# Reading a nanobody interface through its mutants

The target is a DUF448 domain-containing protein from Mollicutes, possibly a single domain of it.

Target sequence: MKHTPLRTCLITREKLPKNQLLRIVKTKDQGVIFDSTGKMNGRGAYIKNDIKVIKKAKQKKLLSKHFETDVHASLYETLEAMCHDA

Starting nanobody (both chains are numbered sequentially): QVQLVESGGGLVQAGGTLKLSCAASGSTSDIPLQAWYRQAPGKQRELVASINNYDGIYYADSVKGRFTISKDNAENTLYLRMNSLKPEDTAVYYCKALTFEGILPFTYWGQGTQVTVSS

This is the structural model for those sequences.
Amino acid sequence: MKHTPLRTCLITREKLPKNQLLRIVKTKDQGVIFDSTGKMNGRGAYIKNDIKVIKKAKQKKLLSKHFETDVHASLYETLEAMCHDA
Amino acid sequence: QVQLVESGGGLVQAGGTLKLSCAASGSTSDIPLQAWYRQAPGKQRELVASINNYDGIYYADSVKGRFTISKDNAENTLYLRMNSLKPEDTAVYYCKALTFEGILPFTYWGQGTQVTVSS
């Protein structure tokens, strides 16, 4: 098993291996989007790959608060689709 | 745009081992989320295991410790190694891929491969 770097989940504040997280990036020209490649440039944040955590973030608009901009509903739907319970 | 073909199913005795393969063809070589689902007769399709581009892996509780998901990006193939098989694992196993075109998600399914575990 490869060791992976730890990152902090924006919602739970847990420090988790990156392979237990999903990355979200504020881009210059496409707004705040899911990093589907894991390699996109931009200011990033991580959210735990857990359906309850993602739904909490959606309900409380926590990604909009973090990035200080409106976040399209489709981002939360994408994160839910990437999660194992979706 | 993506076609998924499962193989490797069959009849096996309880306690046995099978390895399922799912070959992906089409325009994408780095699929963000890939998964195995299964559906037993008279039951709803259920998630068995998934793997994403972050090497994040999930297993359903019923298979954890017995099944191993893996992928080969060079061959665009997803695998499920199934050890210590039980009659309860009998099902049609389906491969799923989630891709993106821009911000738009697209879901693809294979046609399934039958796994039968005899007691």
């Amino acid at each position: 098993m490869k060791h992976t770097p730890l990152r902090t989940c924006l919602i739970t504040r847990e420090k988790l291996p990156k392979n237990q997280l999903l990355r979200i990036v504020k881009t210059k020209d496409q707004g705040v989007i899911f990093d589907s490649t894991g390699k996109m440039n931009g200011r990033g944040a991580y959210i735990k790959n857990d359906i309850k955590v993602i739904k909490k973030a959606k309900q409380k608009k926590l990604l909009s608060k973090h990035f200080e901009t409106d976040v399209h509903a489709s981002l939360y739907e994408t994160l839910e689709a990437m999660c194992h319970d979706a | 745009q993506v076609q998924l073909v499962e193989s490797g199913g069959g009849l096996v005795q309880a306690g046995g081992t099978l390895k399922l393969s799912c070959a992906a063809s089409g325009s994408t070589s780095d699929i963000p989320l890939q998964a195995w689902y299964r559906q037993a007769p008279g039951k709803q399709r259920e998630l068995v295991a998934s793997i994403n581009n972050y090497d994040g892996i999930y297993y359903a509780d019923s298979v954890k410790g017995r099944f191993t998901i893996s992928k080969d990006n060079a061959e665009n193939t997803l695998y499920l190694r199934m050890n210590s098989l039980k009659p309860e694992d009998t099902a049609v196993y389906y491969c799923k891929a989630l891709t993106f075109e821009g911000i738009l998600p697209f879901t693809y399914w294979g046609q399934g491969t039958q796994v039968t575990v005899s007691s």

Every structure here, and every gain, loss or tie, is a computed estimate rather than a measurement.

## 1. L33→M + Y54→F + G56→K

What happens with methionine in CDR1, and phenylalanine and lysine in CDR2?

Result: The mutant is predicted to bind far worse than the starting design. Originally, L33 rests on target M82, G56 grazes target N19, and Y54 lies against target L22, R23, F34 and G38, hydrogen-bonding to the R23 and D35 backbones. The mutant cannot be placed reliably, so its contacts offer no explanation.

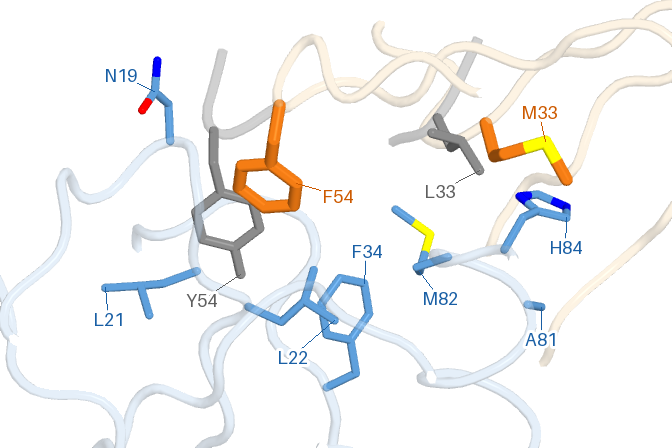
Y54→F and L33→M near target L22, F34 and M82, with old side chains gray, new ones orange and target residues blue. Throughout, dashed lines are the polar contacts of just the one model drawn; the description keeps to bonds found in a majority of the models.

## 2. L33→T + Y58→F + F100→P

How does a smaller side chain in each CDR fare?

Result: Computed binding goes down sharply, with no dependable pose. In the starting design, Y58 contacts target H84, while F100 covers target F34, T78 and M82. Proline might lose that coverage or distort CDR3, though the other two changes could also be responsible.

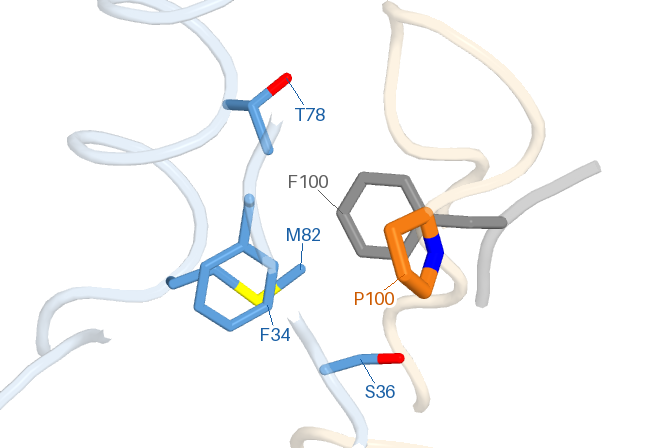
F100→P beside target F34, T78 and M82.

## 3. Y54→S + Y58→L

Can CDR2 do without these two tyrosines?

Result: The predicted loss is large, and the binding pose is unresolved. Serine may be too short to reach the target backbone as Y54 does, and leucine offers target H84 no ring to lie against.

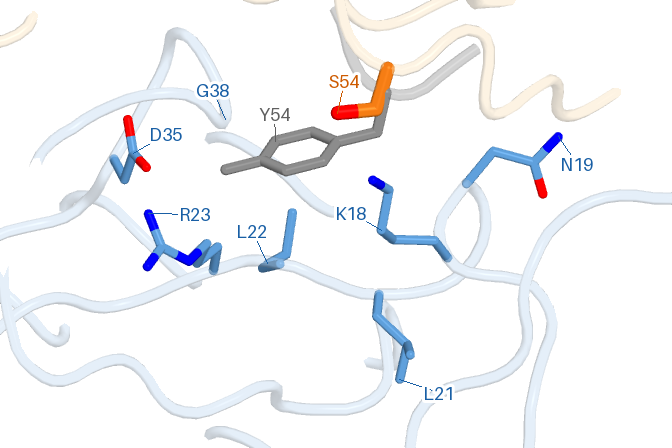
Y54→S near target L22, R23 and D35.

## 4. G56→L + I57→S

What if CDR2 gains bulk at one position and sheds it at the next?

Result: The predicted effect is strongly negative, again without a trustworthy pose. G56 only brushes target N19 and I57 has no lasting contact, so the cause may lie in loop shape: glycine allows backbone angles that leucine resists.

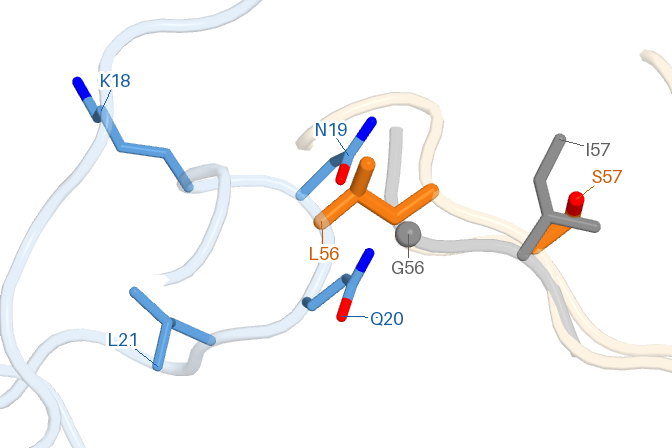
G56→L and I57→S near target K18 and N19, overlaid on the starting design's pose.

## 5. D30→N + L33→K + N53→H

What do three new polar side chains in CDR1 and CDR2 bring?

Result: The mutant is predicted to bind better and becomes the running best. K33 keeps leucine's contact with target M82 and adds hydrogen bonds to the target A81 and C83 backbones. Lysine plausibly suits this helix end, where carbonyls lack partners. N30 bonds to target S36, whereas D30 had no stable contact.

H53 trades a bond to the target S36 backbone for one to D35, and touches T37. Y54 shifts from target L22 and R23 toward K18 and N19, and P32 reaches target F34. No single change can take the credit.

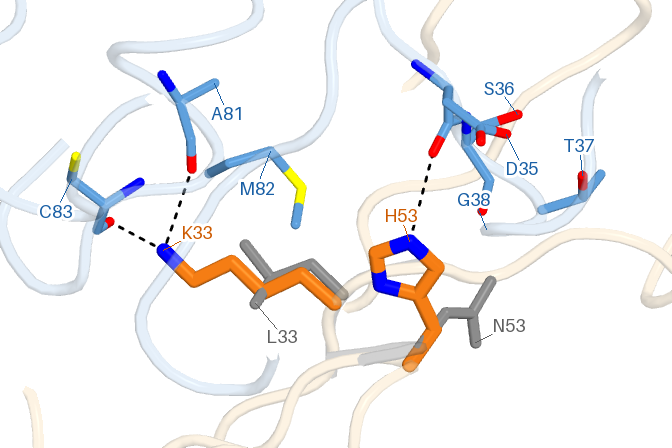
L33→K and N53→H with target D35, T37, A81, M82 and C83.

## 6. Y54→N + F100→L

What follows when aromatic rings in CDR2 and CDR3 give way to asparagine and leucine?

Result: Computed binding goes up, and both changes join the running best. Y54 was leaning on target K18, N19 and G38; N54 keeps N19 and hydrogen-bonds to the K18 and L21 backbones. Its amide appears well matched to this exposed main chain.

L100 retains target F34 and T78 but releases S36. Elsewhere, N52 reaches target M82, I103 reaches target H72, and H53 gives up its bond to target D35 while settling against S36.

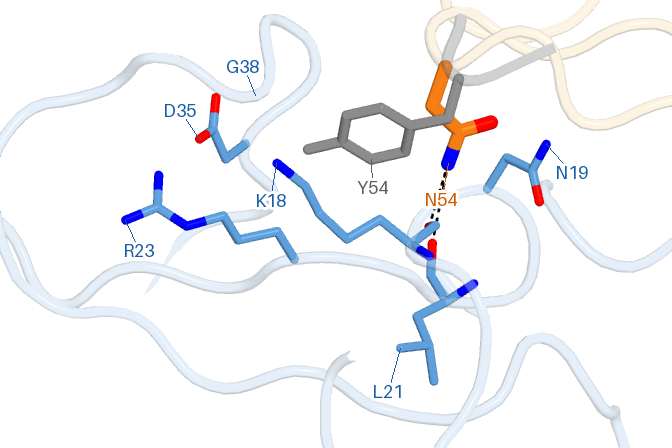
Y54→N beside target K18, N19 and L21.

## 7. K33→M + H53→T

How do methionine in CDR1 and threonine in CDR2 compare?

Result: They are predicted to impair binding. In the running best, K33 bonds to the backbones of target A81, M82 and C83. Methionine still touches M82 but has no amine to donate those bonds. T53 bonds to the target S36 backbone, yet loses histidine's packing against F34 and S36.

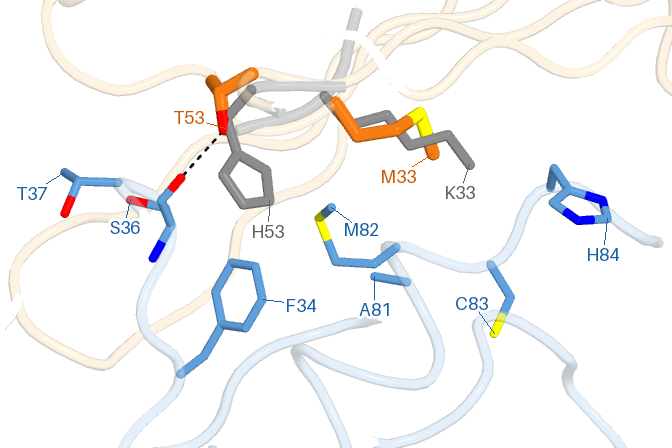
K33→M and H53→T near target F34, S36 and A81 to C83.

## 8. N52→T + I103→L + L104→R

What about a modest swap in CDR2 and two more in CDR3?

Result: Predicted binding is essentially unchanged, and the running best stays. T52 touches target M82 as asparagine did. L103 keeps target I33 but loses H72 and a backbone bond to S74. L104 hardly reaches target S74, and arginine finds no regular partner, suggesting a peripheral position.

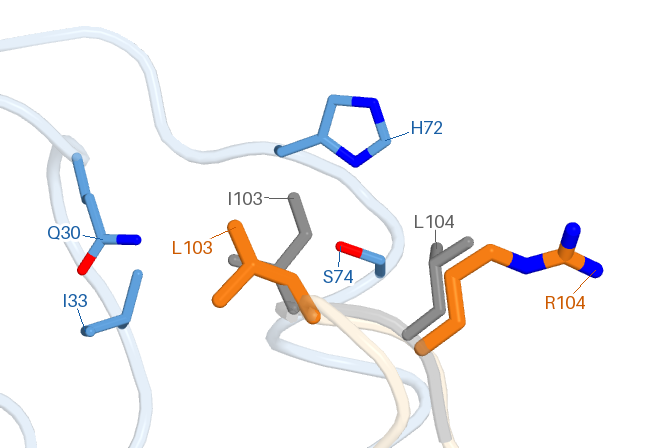
I103→L and L104→R near target I33, H72 and S74.

## 9. K33→H + H53→V + D55→H

What happens when histidine leaves position 53 and appears at 33 and 55?

Result: A large loss is predicted. H33 stays on target M82 with none of lysine's backbone bonds, perhaps for lack of reach. V53 keeps target S36 but not F34, and position 55 still just skims target N19. L100 also loses target F34, so the damage extends into CDR3.

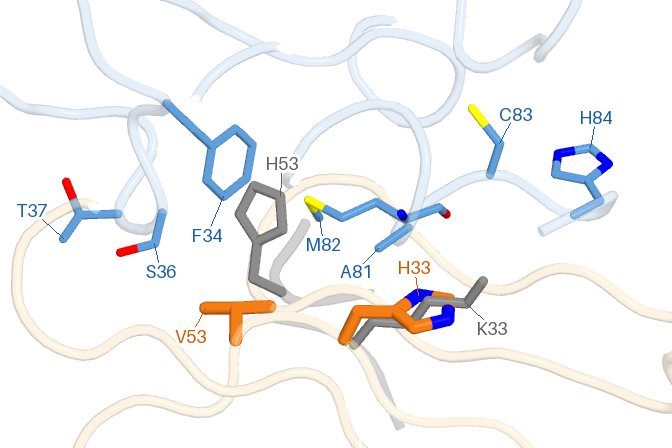
K33→H and H53→V with target F34, S36 and M82.

## 10. K33→R + G56→P + I103→V

How does arginine in CDR1 fare alongside proline in CDR2 and valine in CDR3?

Result: The mutant is predicted to bind much worse. R33 keeps only the target M82 backbone bond, so positive charge alone seems not to reproduce lysine's fit. P56 adds no contact and may bend CDR2, since H53 loses target F34 and N54 loses target N19 and L21. V103 drops target H72, and its backbone bond moves from S74 to T78.

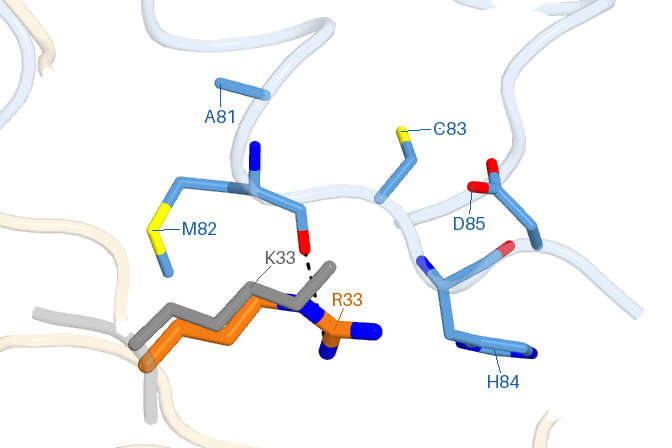
K33→R beside target A81, M82 and C83.

## 11. P32→A + L100→K

What do alanine in CDR1 and a charge in CDR3 do?

Result: The predicted effect is negative. P32 spans target F34 and M82, but alanine reaches only M82. K100 keeps target F34 and exchanges T78 for S36, possibly because its charged tip seeks more polar surroundings. I103 also loses target I33.

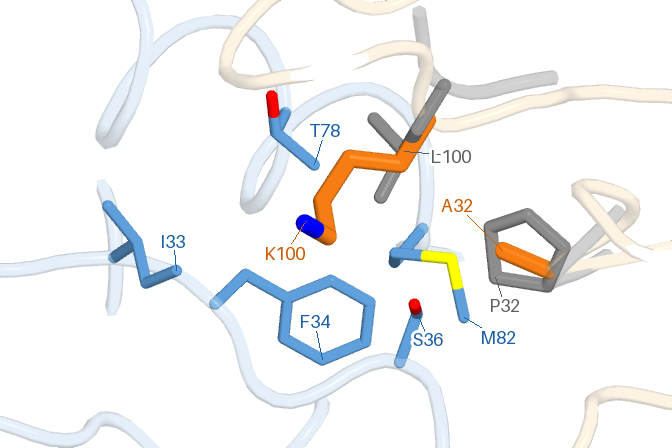
L100→K and P32→A near target F34, S36, T78 and M82.

## 12. L98→Q + L100→M + L104→M

Can three CDR3 leucines be exchanged for unbranched, flexible side chains?

Result: Computed binding falls steeply. Q98 still contacts target A81 and M82, and M100 even adds target S36 and M82, while M104 holds nothing. However, L47 loses target H84, and both N52's contact and K33's bond with target M82 disappear. Placing a polar amide against a nonpolar patch may also be costly.

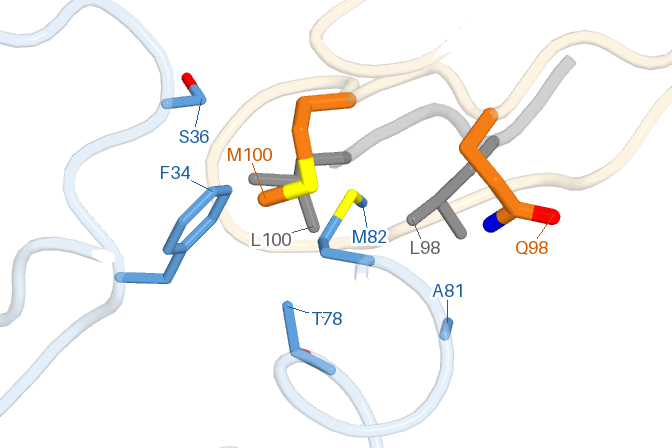
L100→M and L98→Q with target F34, T78, A81 and M82.

## 13. P32→I + N52→T + I103→L

What if two changes from mutant 8 are paired with isoleucine in CDR1?

Result: This is a predicted gain, and all three changes enter the running best. I32 covers target F34 and M82 as proline did, and T52 stays on M82. L103 keeps target I33 and the backbone bond to S74, but not H72. N30 loses its bond to target S36.

The contacts alone do not explain the gain. Isoleucine may fill the nonpolar patch better, but mutant 8 also carried L104→R, so the comparison does not isolate it.

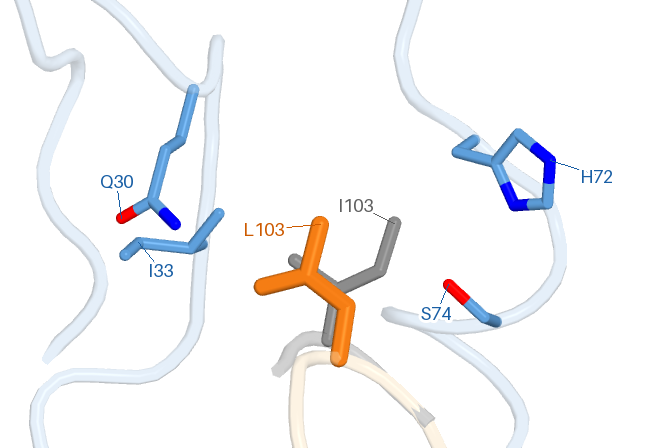
I103→L near target I33, H72 and S74.

## 14. I57→V + L98→M

How much do two conservative swaps, in CDR2 and CDR3, matter?

Result: They are predicted to impair binding severely. Position 57 remains away from the target, and M98 touches target A81 and M82 just as leucine does. The losses lie elsewhere: N54's bond to target L21, L100's contact with target F34, and L103's bond to target S74. Small differences in shape may shift whole loops.

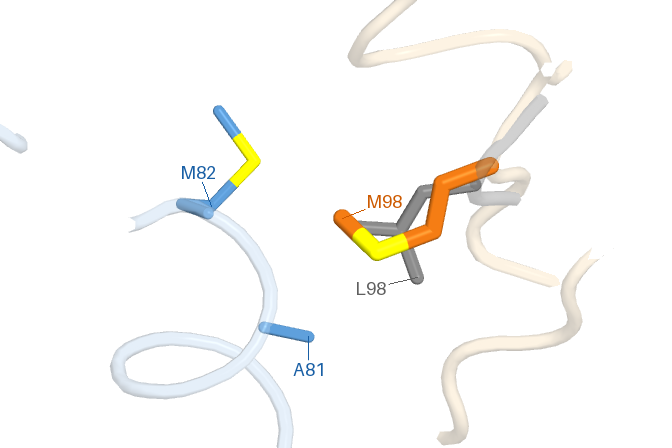
L98→M beside target A81 and M82.

## 15. N54→D + L100→F

What if position 54 becomes acidic and phenylalanine returns to CDR3?

Result: The predicted effect is heavily negative. D54 still touches target N19 but loses the K18 and L21 backbone bonds, probably because a carboxylate cannot donate to carbonyls. F100 covers the same target residues as leucine, F34 and T78, while T52 loses target M82 and H53 loses target F34.

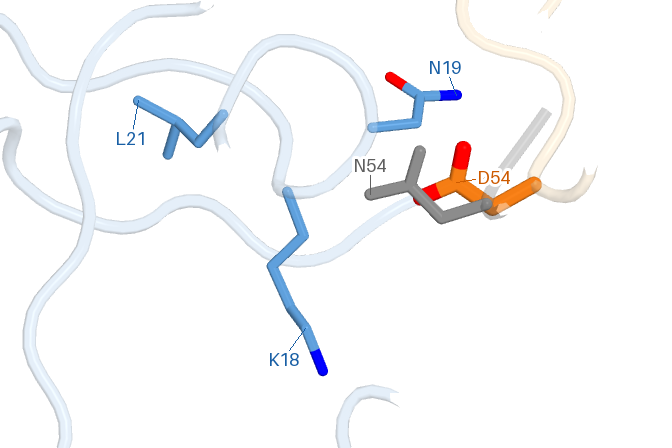
N54→D near target K18, N19 and L21.

## 16. T52→I + N54→D + Y58→W

How does that aspartate fare between two bulkier CDR2 residues?

Result: Computed binding goes down by a wide margin. D54 now has no persistent contact, again consistent with a need for asparagine's donor group. I52 and W58 merely keep target M82 and H84, respectively. H53 and L100 both lose target F34, and K33 loses its bond to target A81.

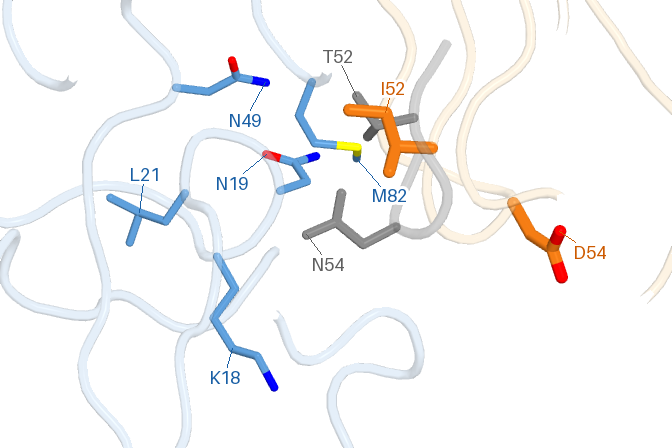
T52→I and N54→D with target K18, N19, L21 and M82.

## 17. I32→V + K33→N + G56→Y

What comes of shortening two CDR1 side chains and adding a ring to CDR2?

Result: The mutant is predicted to bind far worse. V32 no longer reaches target F34, and N33 keeps only the backbone bond to target M82. Y56 gains target N19 and Q20, but N54 loses both backbone bonds, suggesting that the ring displaces its neighbor.

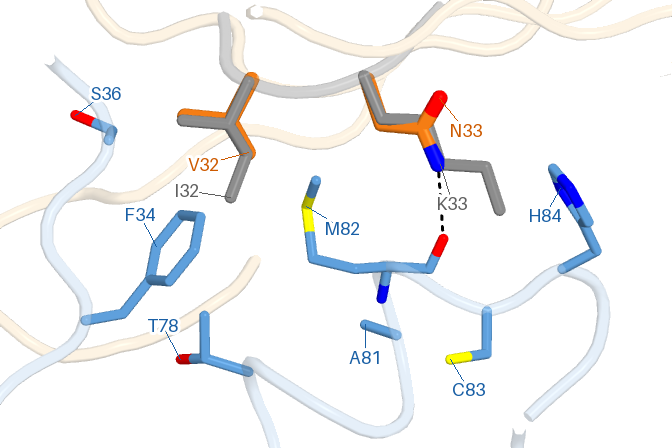
K33→N and I32→V near target F34 and A81 to C83.

## 18. I32→S + H53→I + D55→E

What about serine in CDR1, with isoleucine and a longer acid in CDR2?

Result: The predicted loss is large. S32 keeps target M82 and I53 keeps target S36, but both leave F34. The backbone of E55 bonds to target N19, yet N54 loses its two bonds and K33 loses its bond to target M82. The new contacts apparently do not compensate.

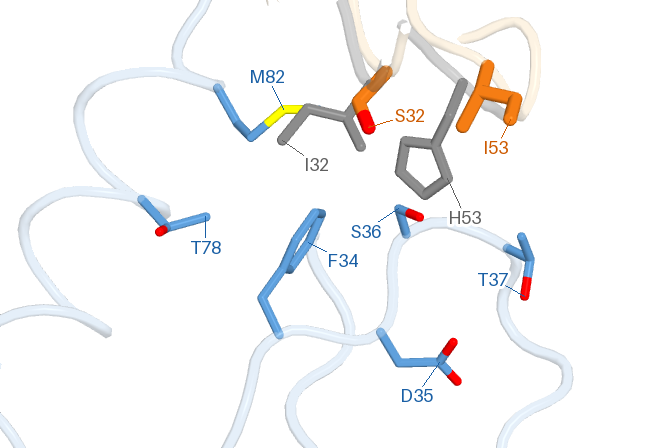
I32→S and H53→I with target F34, S36 and M82.

## What this target wants from a binder

Mutant 13 is the best design overall, with a confidently modelled interface, and is predicted to bind far better than the start. It carries D30→N + P32→I + L33→K + N52→T + N53→H + Y54→N + F100→L + I103→L.

Final sequence: QVQLVESGGGLVQAGGTLKLSCAASGSTSNIIKQAWYRQAPGKQRELVASITHNDGIYYADSVKGRFTISKDNAENTLYLRMNSLKPEDTAVYYCKALTLEGLLPFTYWGQGTQVTVSS

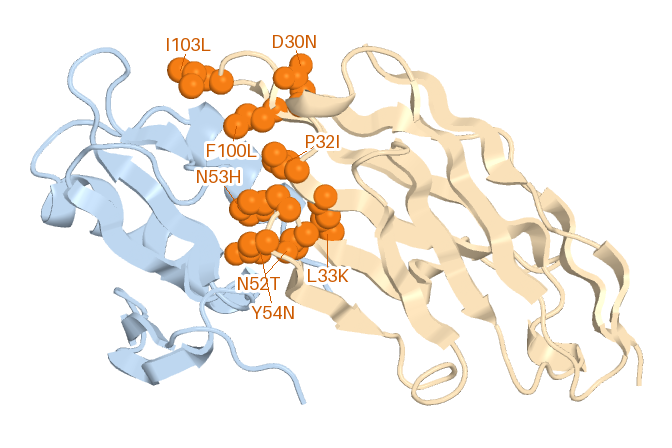
The final complex, with the target pale blue, the binder pale orange and side chains that differ from the start as orange spheres.

The predictions favor nonpolar coverage of target F34, T78, A81 and M82 by binder I32, L98 and L100, with T52 also against M82 and the ring of H53 against F34 and S36. Around this patch they favor hydrogen-bond donors that fit the target's backbone: binder K33 for A81, M82 and C83, and binder N54 for K18 and L21. At the edges, binder L47 and Y58 meet target H84, L103 meets target I33 and S74, and P105 meets target E77 and T78.

They disfavor small residues at binder position 32, substitutes for K33, H53, L98 or G56, aspartate at 54 and lysine at 100, though each was tried only alongside other changes. Above all, the predictions favor keeping F34 covered and both sets of backbone bonds intact over adding contacts at their expense.